# Fitting a minibinder to a DUF5062 protein

A binder for this site had to cover oily side chains without stranding the polar groups scattered among them. On the target, a DUF5062 domain-containing protein from Alteromonadaceae, methionine, valine, leucine and aromatic rings lay beside serine, asparagine and lysine. Burying the first kind is generally favorable, while stripping water from the second has a price.

Target sequence: MKKLKNEQQLLKMAISVGETYAKNRGYDGFSQTMGQKEKVEIIYRLLVNDKLITALGNDSEDLLSMKHRLAVWIKNKLPANHALLK

Starting minibinder, 67 residues long: MNEANMTLREFRRWVRRRARRAGMSRRALRRFLRNATRSVRSGSGTVEAYALTFLLFIEPPLRRRLQ

Folding the sequences together gives this model.
């Protein structure tokens, strides 16, 4: 619910790592013209399917909530000394 | 972690060293490095994203097998 410190930067990192993770397991559906909304939705659903994050409730699957969940996910994975966590 | 400062050549050397210590197969390592090199050269990926992906998702399961 509350925004994280550096949340927009954390989200950008989550999208970058999420794309990389998806490509490494064989997903090739990202395009250079794809907008952030579509990437967030793809990465969110992939992470839920792989049980790396828990799904939002049915009434809570809006874009802002998905973005926040991805930012929280990457925040919890980064080393404690990472610049985005300071 | 120095992922923001590594060149592609330094990154490939760094990954090879860590993969060898973790017992990663030659086929898996070659595939990972080919994908990373292609993506970074094309501008579709970054050294930092691939380094984090390796550290967070690839290396830990391999190291658990060594224990």
């Amino acid at each position: 619910m509350k925004k994280l410190k550096n949340e927009q930067q954390l989200l950008k990192m989550a999208i970058s790592v999420g794309e990389t993770y998806a490509k490494n397991r064989g997903y090739d559906g990202f395009s250079q013209t794809m907008g952030q909304k579509e990437k967030v939705e793809i990465i969110y659903r992939l992470l839920v399917n792989d049980k790396l994050i828990t799904a939002l409730g049915n009434d809570s699957e809006d874009l802002l909530s998905m973005k926040h969940r991805l930012a929280v996910w990457i925040k919890n994975k980064l080393p404690a000394n990472h610049a985005l966590l300071k | 972690m120095n992922e923001a400062n590594m060149t592609l050549r330094e990154f490939r050397r760094w990954v090879r060293r860590r993969a060898r210590r973790a017992g990663m197969s030659r086929r898996a390592l070659r595939r990972f490095l080919r994908n990373a090199t292609r993506s970074v050269r094309s501008g579709s990926g970054t050294v930092e994203a691939y380094a984090l992906t390796f550290l967070l998702f690839i290396e830990p399961p391999l190291r658990r097998r060594l224990q």

The binder met the site mainly through its third helix, and each trial altered the running best, the best design up to that point. All structures, and all judgments of whether binding rose, fell or held, were computed rather than measured.

## The middle of helix 3 and the N-terminal loop

The first trial changed binder glutamate 3 to leucine and leucine 55 to tyrosine, and the variant was predicted to bind more strongly than the starting design. Position 3, in a loop, had no steady target contact before or after. On helix 3, Leu55 had none either, but the longer Tyr55 grazed target Pro79, and binder Phe57 gained contact with target Leu52. Aromatic rings often sit well against proline, though neither change was tested alone. Both were carried forward.

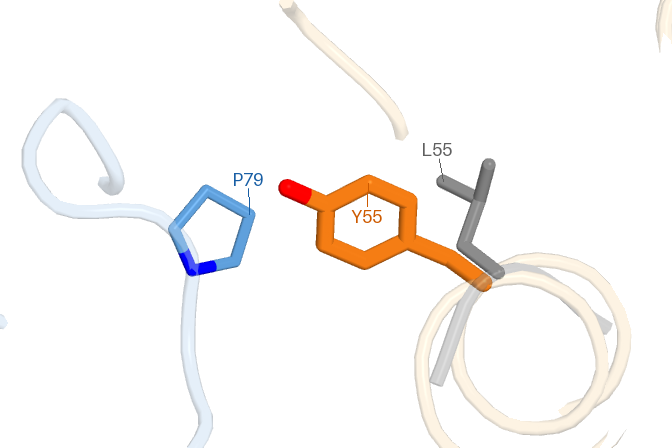
Leucine 55 to tyrosine near target Pro79, with the old side chain gray, the new one orange and the target blue. These views use one predicted model apiece and draw its polar contacts as dashes; only those that persist from model to model count as bonds in the text.

With leucine 56 changed to isoleucine, predicted affinity rose sharply. Both isomers rested against target Lys77, whose long carbon stem offers a nonpolar surface. Elsewhere, binder Phe32 met target Asn24, binder Leu52 reached target Pro79, and binder Ala49 traded target Ser16 for Thr20. Isoleucine's shape may have let the whole helix settle better. This design became the running best.

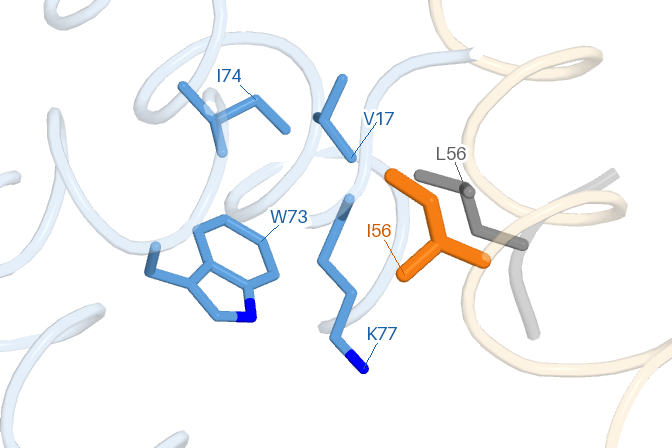
Leucine 56 to isoleucine among target Val17, Trp73, Ile74 and Lys77.

Judged against the running best, changing binder leucine 52 to phenylalanine greatly diminished predicted binding. The leucine had nestled among target Met13, Val17, Leu78 and Pro79. The variant could not be placed reliably on the target, so it is only an inference that the rigid ring was too bulky for this hollow.

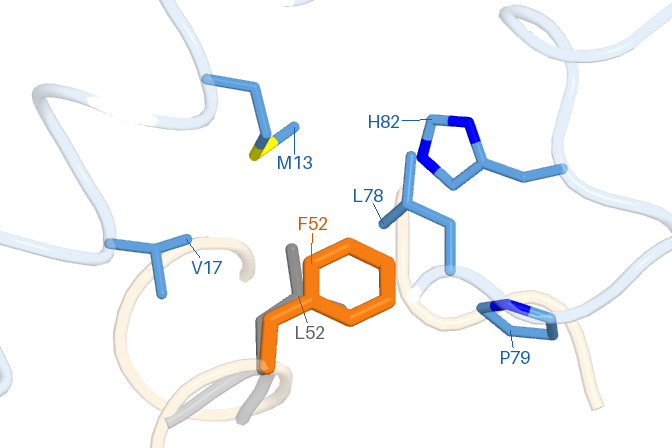
Leucine 52 to phenylalanine with target Met13, Val17, Leu78, Pro79 and His82.

The binder was next altered by changing leucine 3 to histidine and isoleucine 56 to valine. Its modelled grip loosened greatly. His3 lost the faint touch that Leu3 had by now made on target Pro79, while Val56, a carbon shorter than isoleucine, still met target Lys77. Binder Met1 lost its backbone hydrogen bond to target Asn81, binder Phe32 left target Asn24, and binder Ala49 slipped back to target Ser16. Either change could have been responsible.

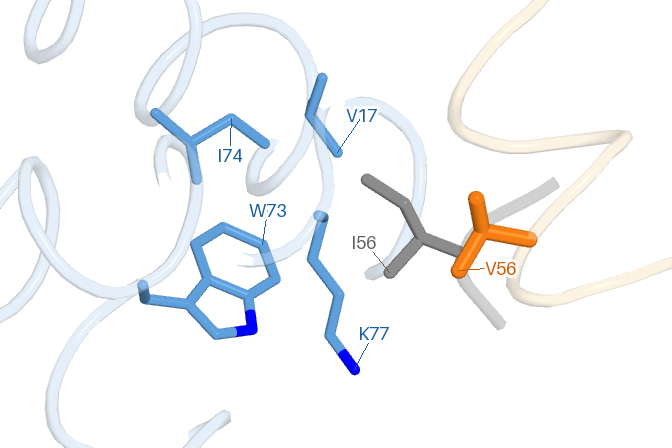
Isoleucine 56 to valine beside target Val17, Trp73, Ile74 and Lys77.

The variant with binder leucine 52 changed to serine was predicted to bind less tightly than the running best. Of the leucine's target partners, the small polar serine kept only Val17. Taken with the larger setback from phenylalanine, this suggested a hollow suited to a medium-sized hydrocarbon, where underfilling cost less than crowding.

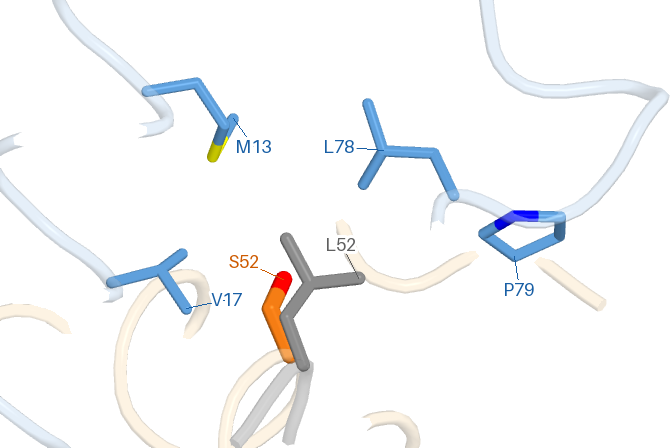
Leucine 52 to serine with target Met13, Val17, Leu78 and Pro79.

## The two ends of the helix 3 contact face

Changing glutamate 48 to lysine and threonine 53 to leucine gave a variant that seemed, in the model, to bind far less strongly. Glu48 had lain against target Met13 and hydrogen-bonded to target His82, while Thr53 had touched target Tyr21. No trustworthy arrangement emerged for the variant, and the effects of reversed charge and added bulk could not be separated.

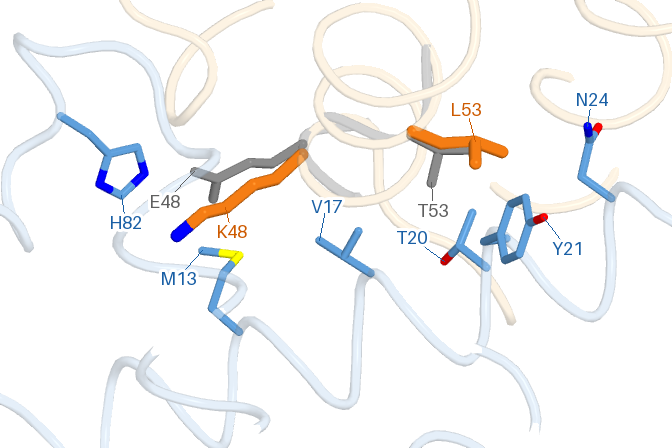
Glutamate 48 to lysine and threonine 53 to leucine, laid onto the earlier pose near target Met13, Tyr21 and His82.

When the binder carried phenylalanine 57 to histidine, its computed affinity fell steeply. Phe57 had sat in a cluster of target Tyr21, Leu47, Leu52 and Trp73, and histidine retained only Tyr21. The smaller, more polar ring was probably a poor match for such greasy surroundings.

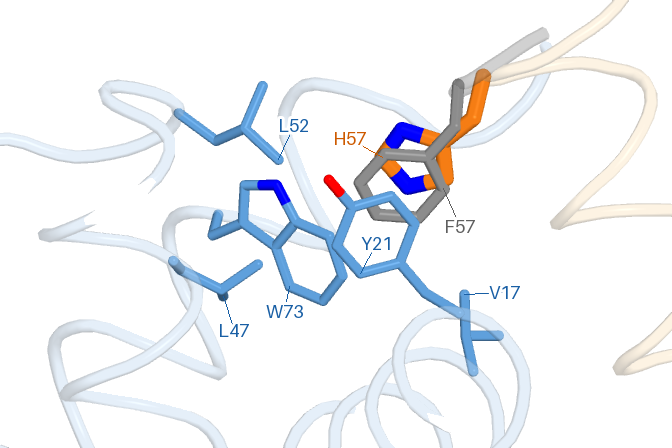
Phenylalanine 57 to histidine among target Val17, Tyr21, Leu47, Leu52 and Trp73.

Compared with the running best, alanine 49 to arginine conferred much weaker predicted binding. The alanine's methyl group had rested on target Thr20, whereas arginine lay against target Ser16 and hydrogen-bonded to it. Binder Ile56 and Phe57 gained contacts with target Trp73 and Val17, respectively, but binder Phe32 lost target Asn24. Accommodating a long, charged chain here may have cost more than the new bond repaid.

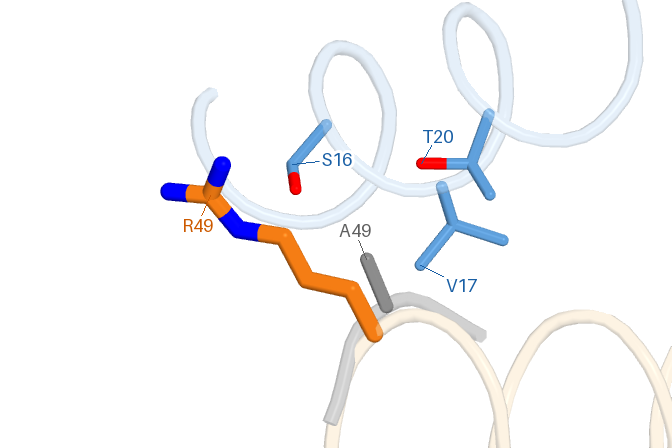
Alanine 49 to arginine beside target Ser16, Val17 and Thr20.

## Helix 2 and the edges of the site

Two binder rings were replaced together, phenylalanine 32 to isoleucine and tyrosine 50 to leucine, and the predicted hold became much looser. On helix 2, Phe32 had leaned on target Asn24, but Ile32 found no steady partner. On helix 3, Leu50 only brushed target Thr20, where Tyr50 had packed. The hydrogen bond to target Asn81 and binder Phe57's contact with target Leu47 also went. Flat rings may cover these polar residues better, although the loss could not be assigned to either one.

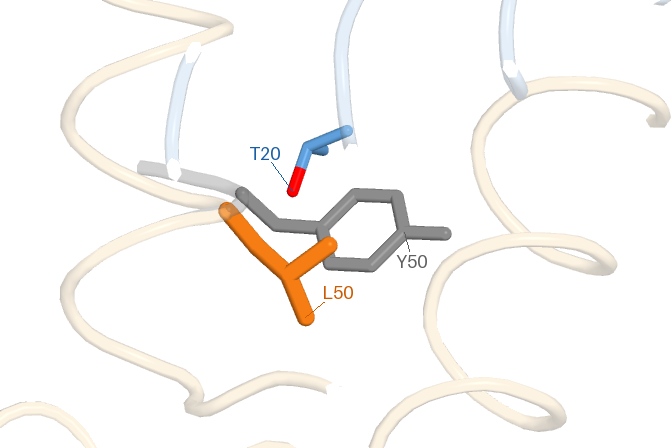
Tyrosine 50 to leucine next to target Thr20.

The glutamate 48 to aspartate variant was expected to bind far less tightly. Aspartate kept the negative charge but, one methylene shorter, lost both the packing on target Met13 and the hydrogen bond to target His82. Binder Leu52 also parted from target Pro79. Charge alone was apparently insufficient without the reach.

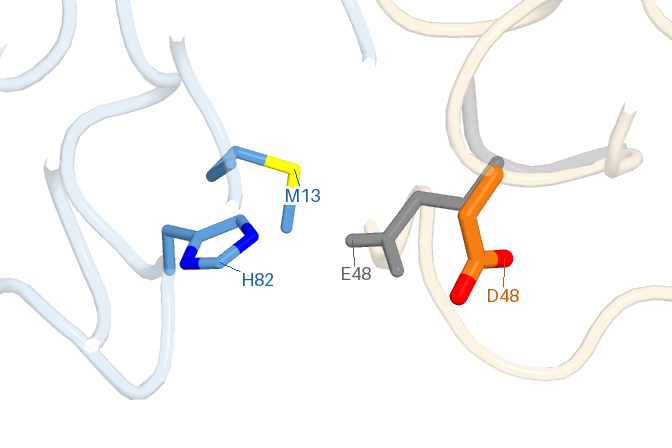
Glutamate 48 to aspartate with target Met13 and His82.

A variant combining glutamate 48 to alanine with isoleucine 56 to phenylalanine appeared, by computation, to bind much more weakly. Its placement was too uncertain to give contacts. Alanine's side chain could not have supplied the hydrogen bond to target His82, and phenylalanine might have crowded the space by target Lys77, but both explanations remained conjecture.

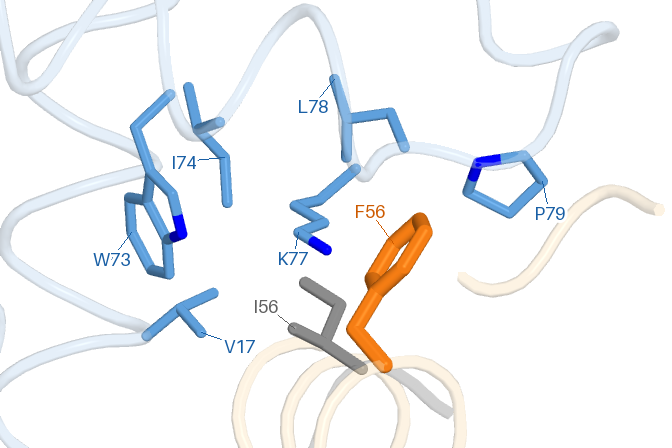
Isoleucine 56 to phenylalanine, laid onto the earlier pose near target Val17, Trp73, Ile74, Lys77, Leu78 and Pro79.

With methionine 1 changed to glutamate, predicted affinity held about steady. Met1, at the tip of the binder's N-terminal loop, had made a backbone hydrogen bond to target Asn81, which Glu1 merely skimmed. That bond therefore seemed to matter little by itself. The change was not carried forward.

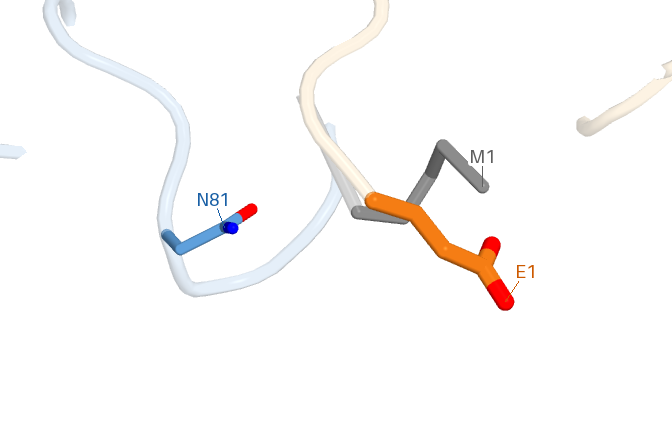
Methionine 1 to glutamate near target Asn81.

Set against the running best, phenylalanine 32 to leucine together with alanine 49 to arginine sharply reduced modelled binding. Leu32 kept only a glancing contact with target Asn24, and Arg49 again exchanged target Thr20 for packing and a hydrogen bond at Ser16. Binder Arg31 and Asn35 formed new hydrogen bonds to target Asn24, yet these did not rescue the design. Since the arginine had been damaging alone, the leucine's share was unclear.

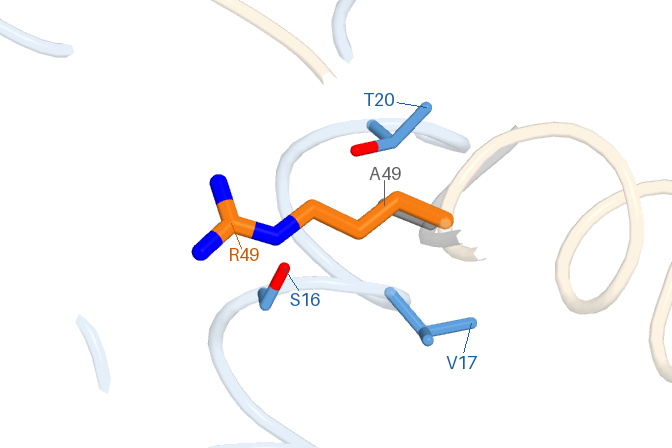
Alanine 49 to arginine with target Ser16, Val17 and Thr20.

## The patch around target Trp73, Lys77 and Pro79

The binder was then altered by isoleucine 56 to aspartate. Its computed grip slackened severely. Where isoleucine had packed against target Lys77, aspartate formed a salt bridge with it and touched target Leu52. The binder shifted, losing Phe32's contact with target Asn24, its own Leu52's contact with target Pro79, and the bond to target Asn81. Pairing with the lysine's charge seemed a poor substitute for nonpolar packing.

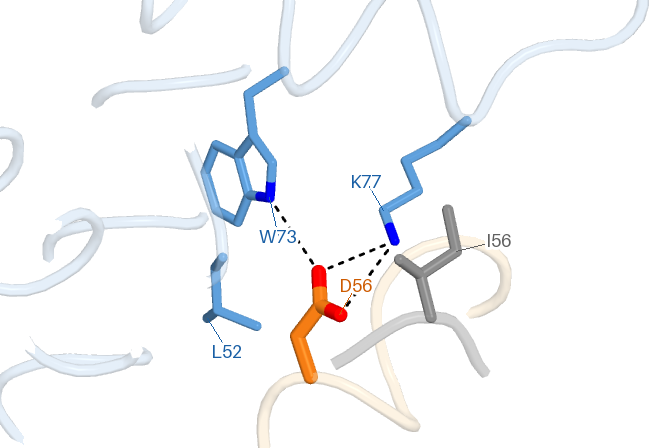
Isoleucine 56 to aspartate, with the old binder laid onto the new pose beside target Leu52, Trp73 and Lys77.

The variant bearing isoleucine 56 to valine and phenylalanine 57 to tryptophan was predicted to bind far less tightly. Val56 touched target Trp73 as well as Lys77. Trp57 kept the phenylalanine's partners, added target Val17 and Gly18, and hydrogen-bonded to target Asp50. Meanwhile, binder Ala49 lost target Thr20 and binder Leu52 lost target Pro79. With so much gained, the contacts did not readily explain the result, and neither change was isolated.

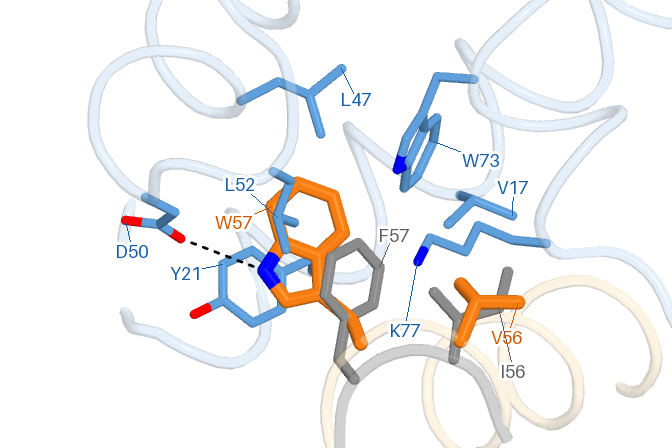
Isoleucine 56 to valine and phenylalanine 57 to tryptophan among target Val17, Tyr21, Leu47, Asp50, Leu52, Trp73 and Lys77.

In the model, the tyrosine 55 to asparagine variant seemed to bind much less strongly. In the running best, Tyr55 lay against target Pro79, whereas the short asparagine made no lasting contact. Binder Leu52 lost the proline too, and binder Ala49 moved from target Thr20 to Ser16. The ring may thus have helped to seat its neighbors.

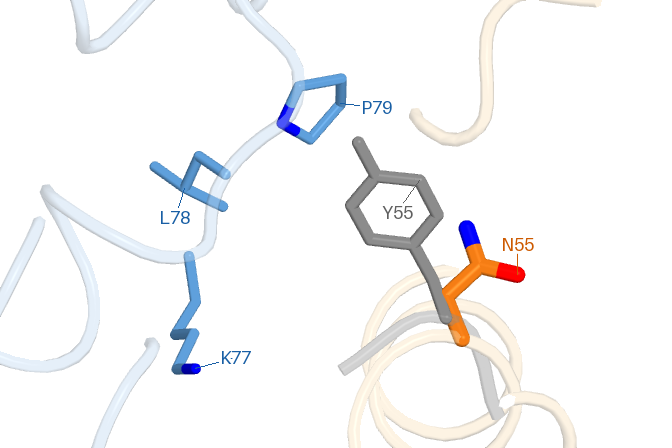
Tyrosine 55 to asparagine beside target Lys77, Leu78 and Pro79.

When tyrosine 55 was changed to glutamine, expected affinity dropped far below that of the running best. This longer amide just reached target Pro79, but the bond to target Asn81 and binder Ala49's contact with target Thr20 disappeared. Both amides pointed to the same inference, that the proline favored a broad ring face.

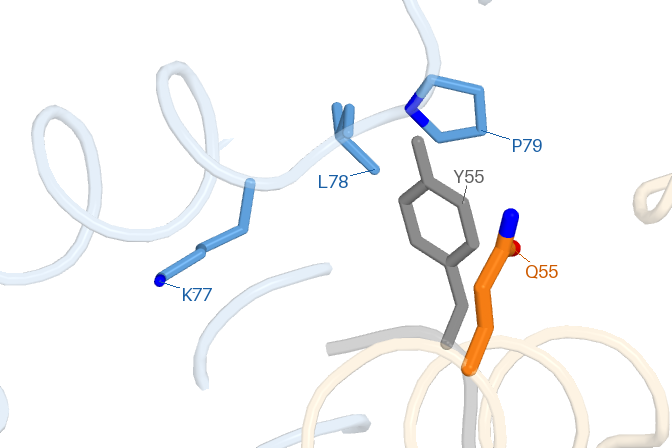
Tyrosine 55 to glutamine beside target Lys77, Leu78 and Pro79.

Relative to the running best, phenylalanine 32 to tyrosine with isoleucine 56 to serine gave greatly diminished predicted binding. Tyr32 preserved the packing on target Asn24. Ser56 still touched target Lys77 and added a hydrogen bond to its backbone, while binder Phe57 lost target Leu47. The loss of nonpolar bulk at position 56 was a plausible cause, but the tyrosine could not be ruled out.

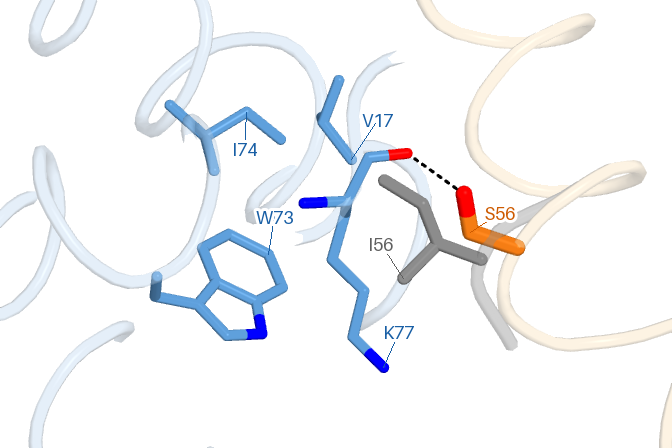
Isoleucine 56 to serine among target Val17, Trp73, Ile74 and Lys77.

## The whole interface

The best design overall came from the second trial and carried glutamate 3 to leucine, leucine 55 to tyrosine and leucine 56 to isoleucine. It was predicted to bind far better than the start, with a confidently modelled interface.

Final sequence: MNLANMTLREFRRWVRRRARRAGMSRRALRRFLRNATRSVRSGSGTVEAYALTFYIFIEPPLRRRLQ

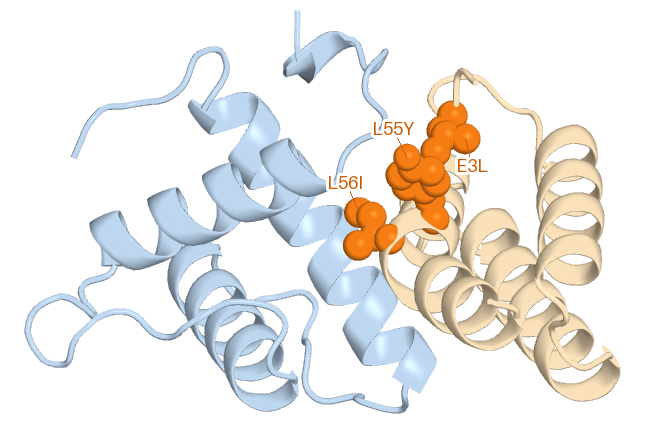
The final complex, with the target pale blue, the binder pale orange and the side chains that differ from the start as orange spheres.

The predictions favored a closely fitted, largely nonpolar face on binder helix 3. At its center were leucine at 52 for the hollow by target Met13 and Val17, isoleucine at 56 against target Lys77, and phenylalanine at 57 for the cluster around target Tyr21 and Trp73. Around these, they favored tyrosine at 55 over target Pro79, a small alanine at 49 by target Thr20, and glutamate at 48, long enough to reach target His82. Binder Phe32, Tyr50 and Thr53 also made contact, but the case for each was weaker because they were only changed in pairs.

The things to avoid, by these predictions, were polar replacements in the nonpolar face, extra bulk at binder positions 49 and 52, and a shorter acid at 48. New hydrogen bonds and even a salt bridge repeatedly came with weaker modelled binding when the existing packing was disturbed.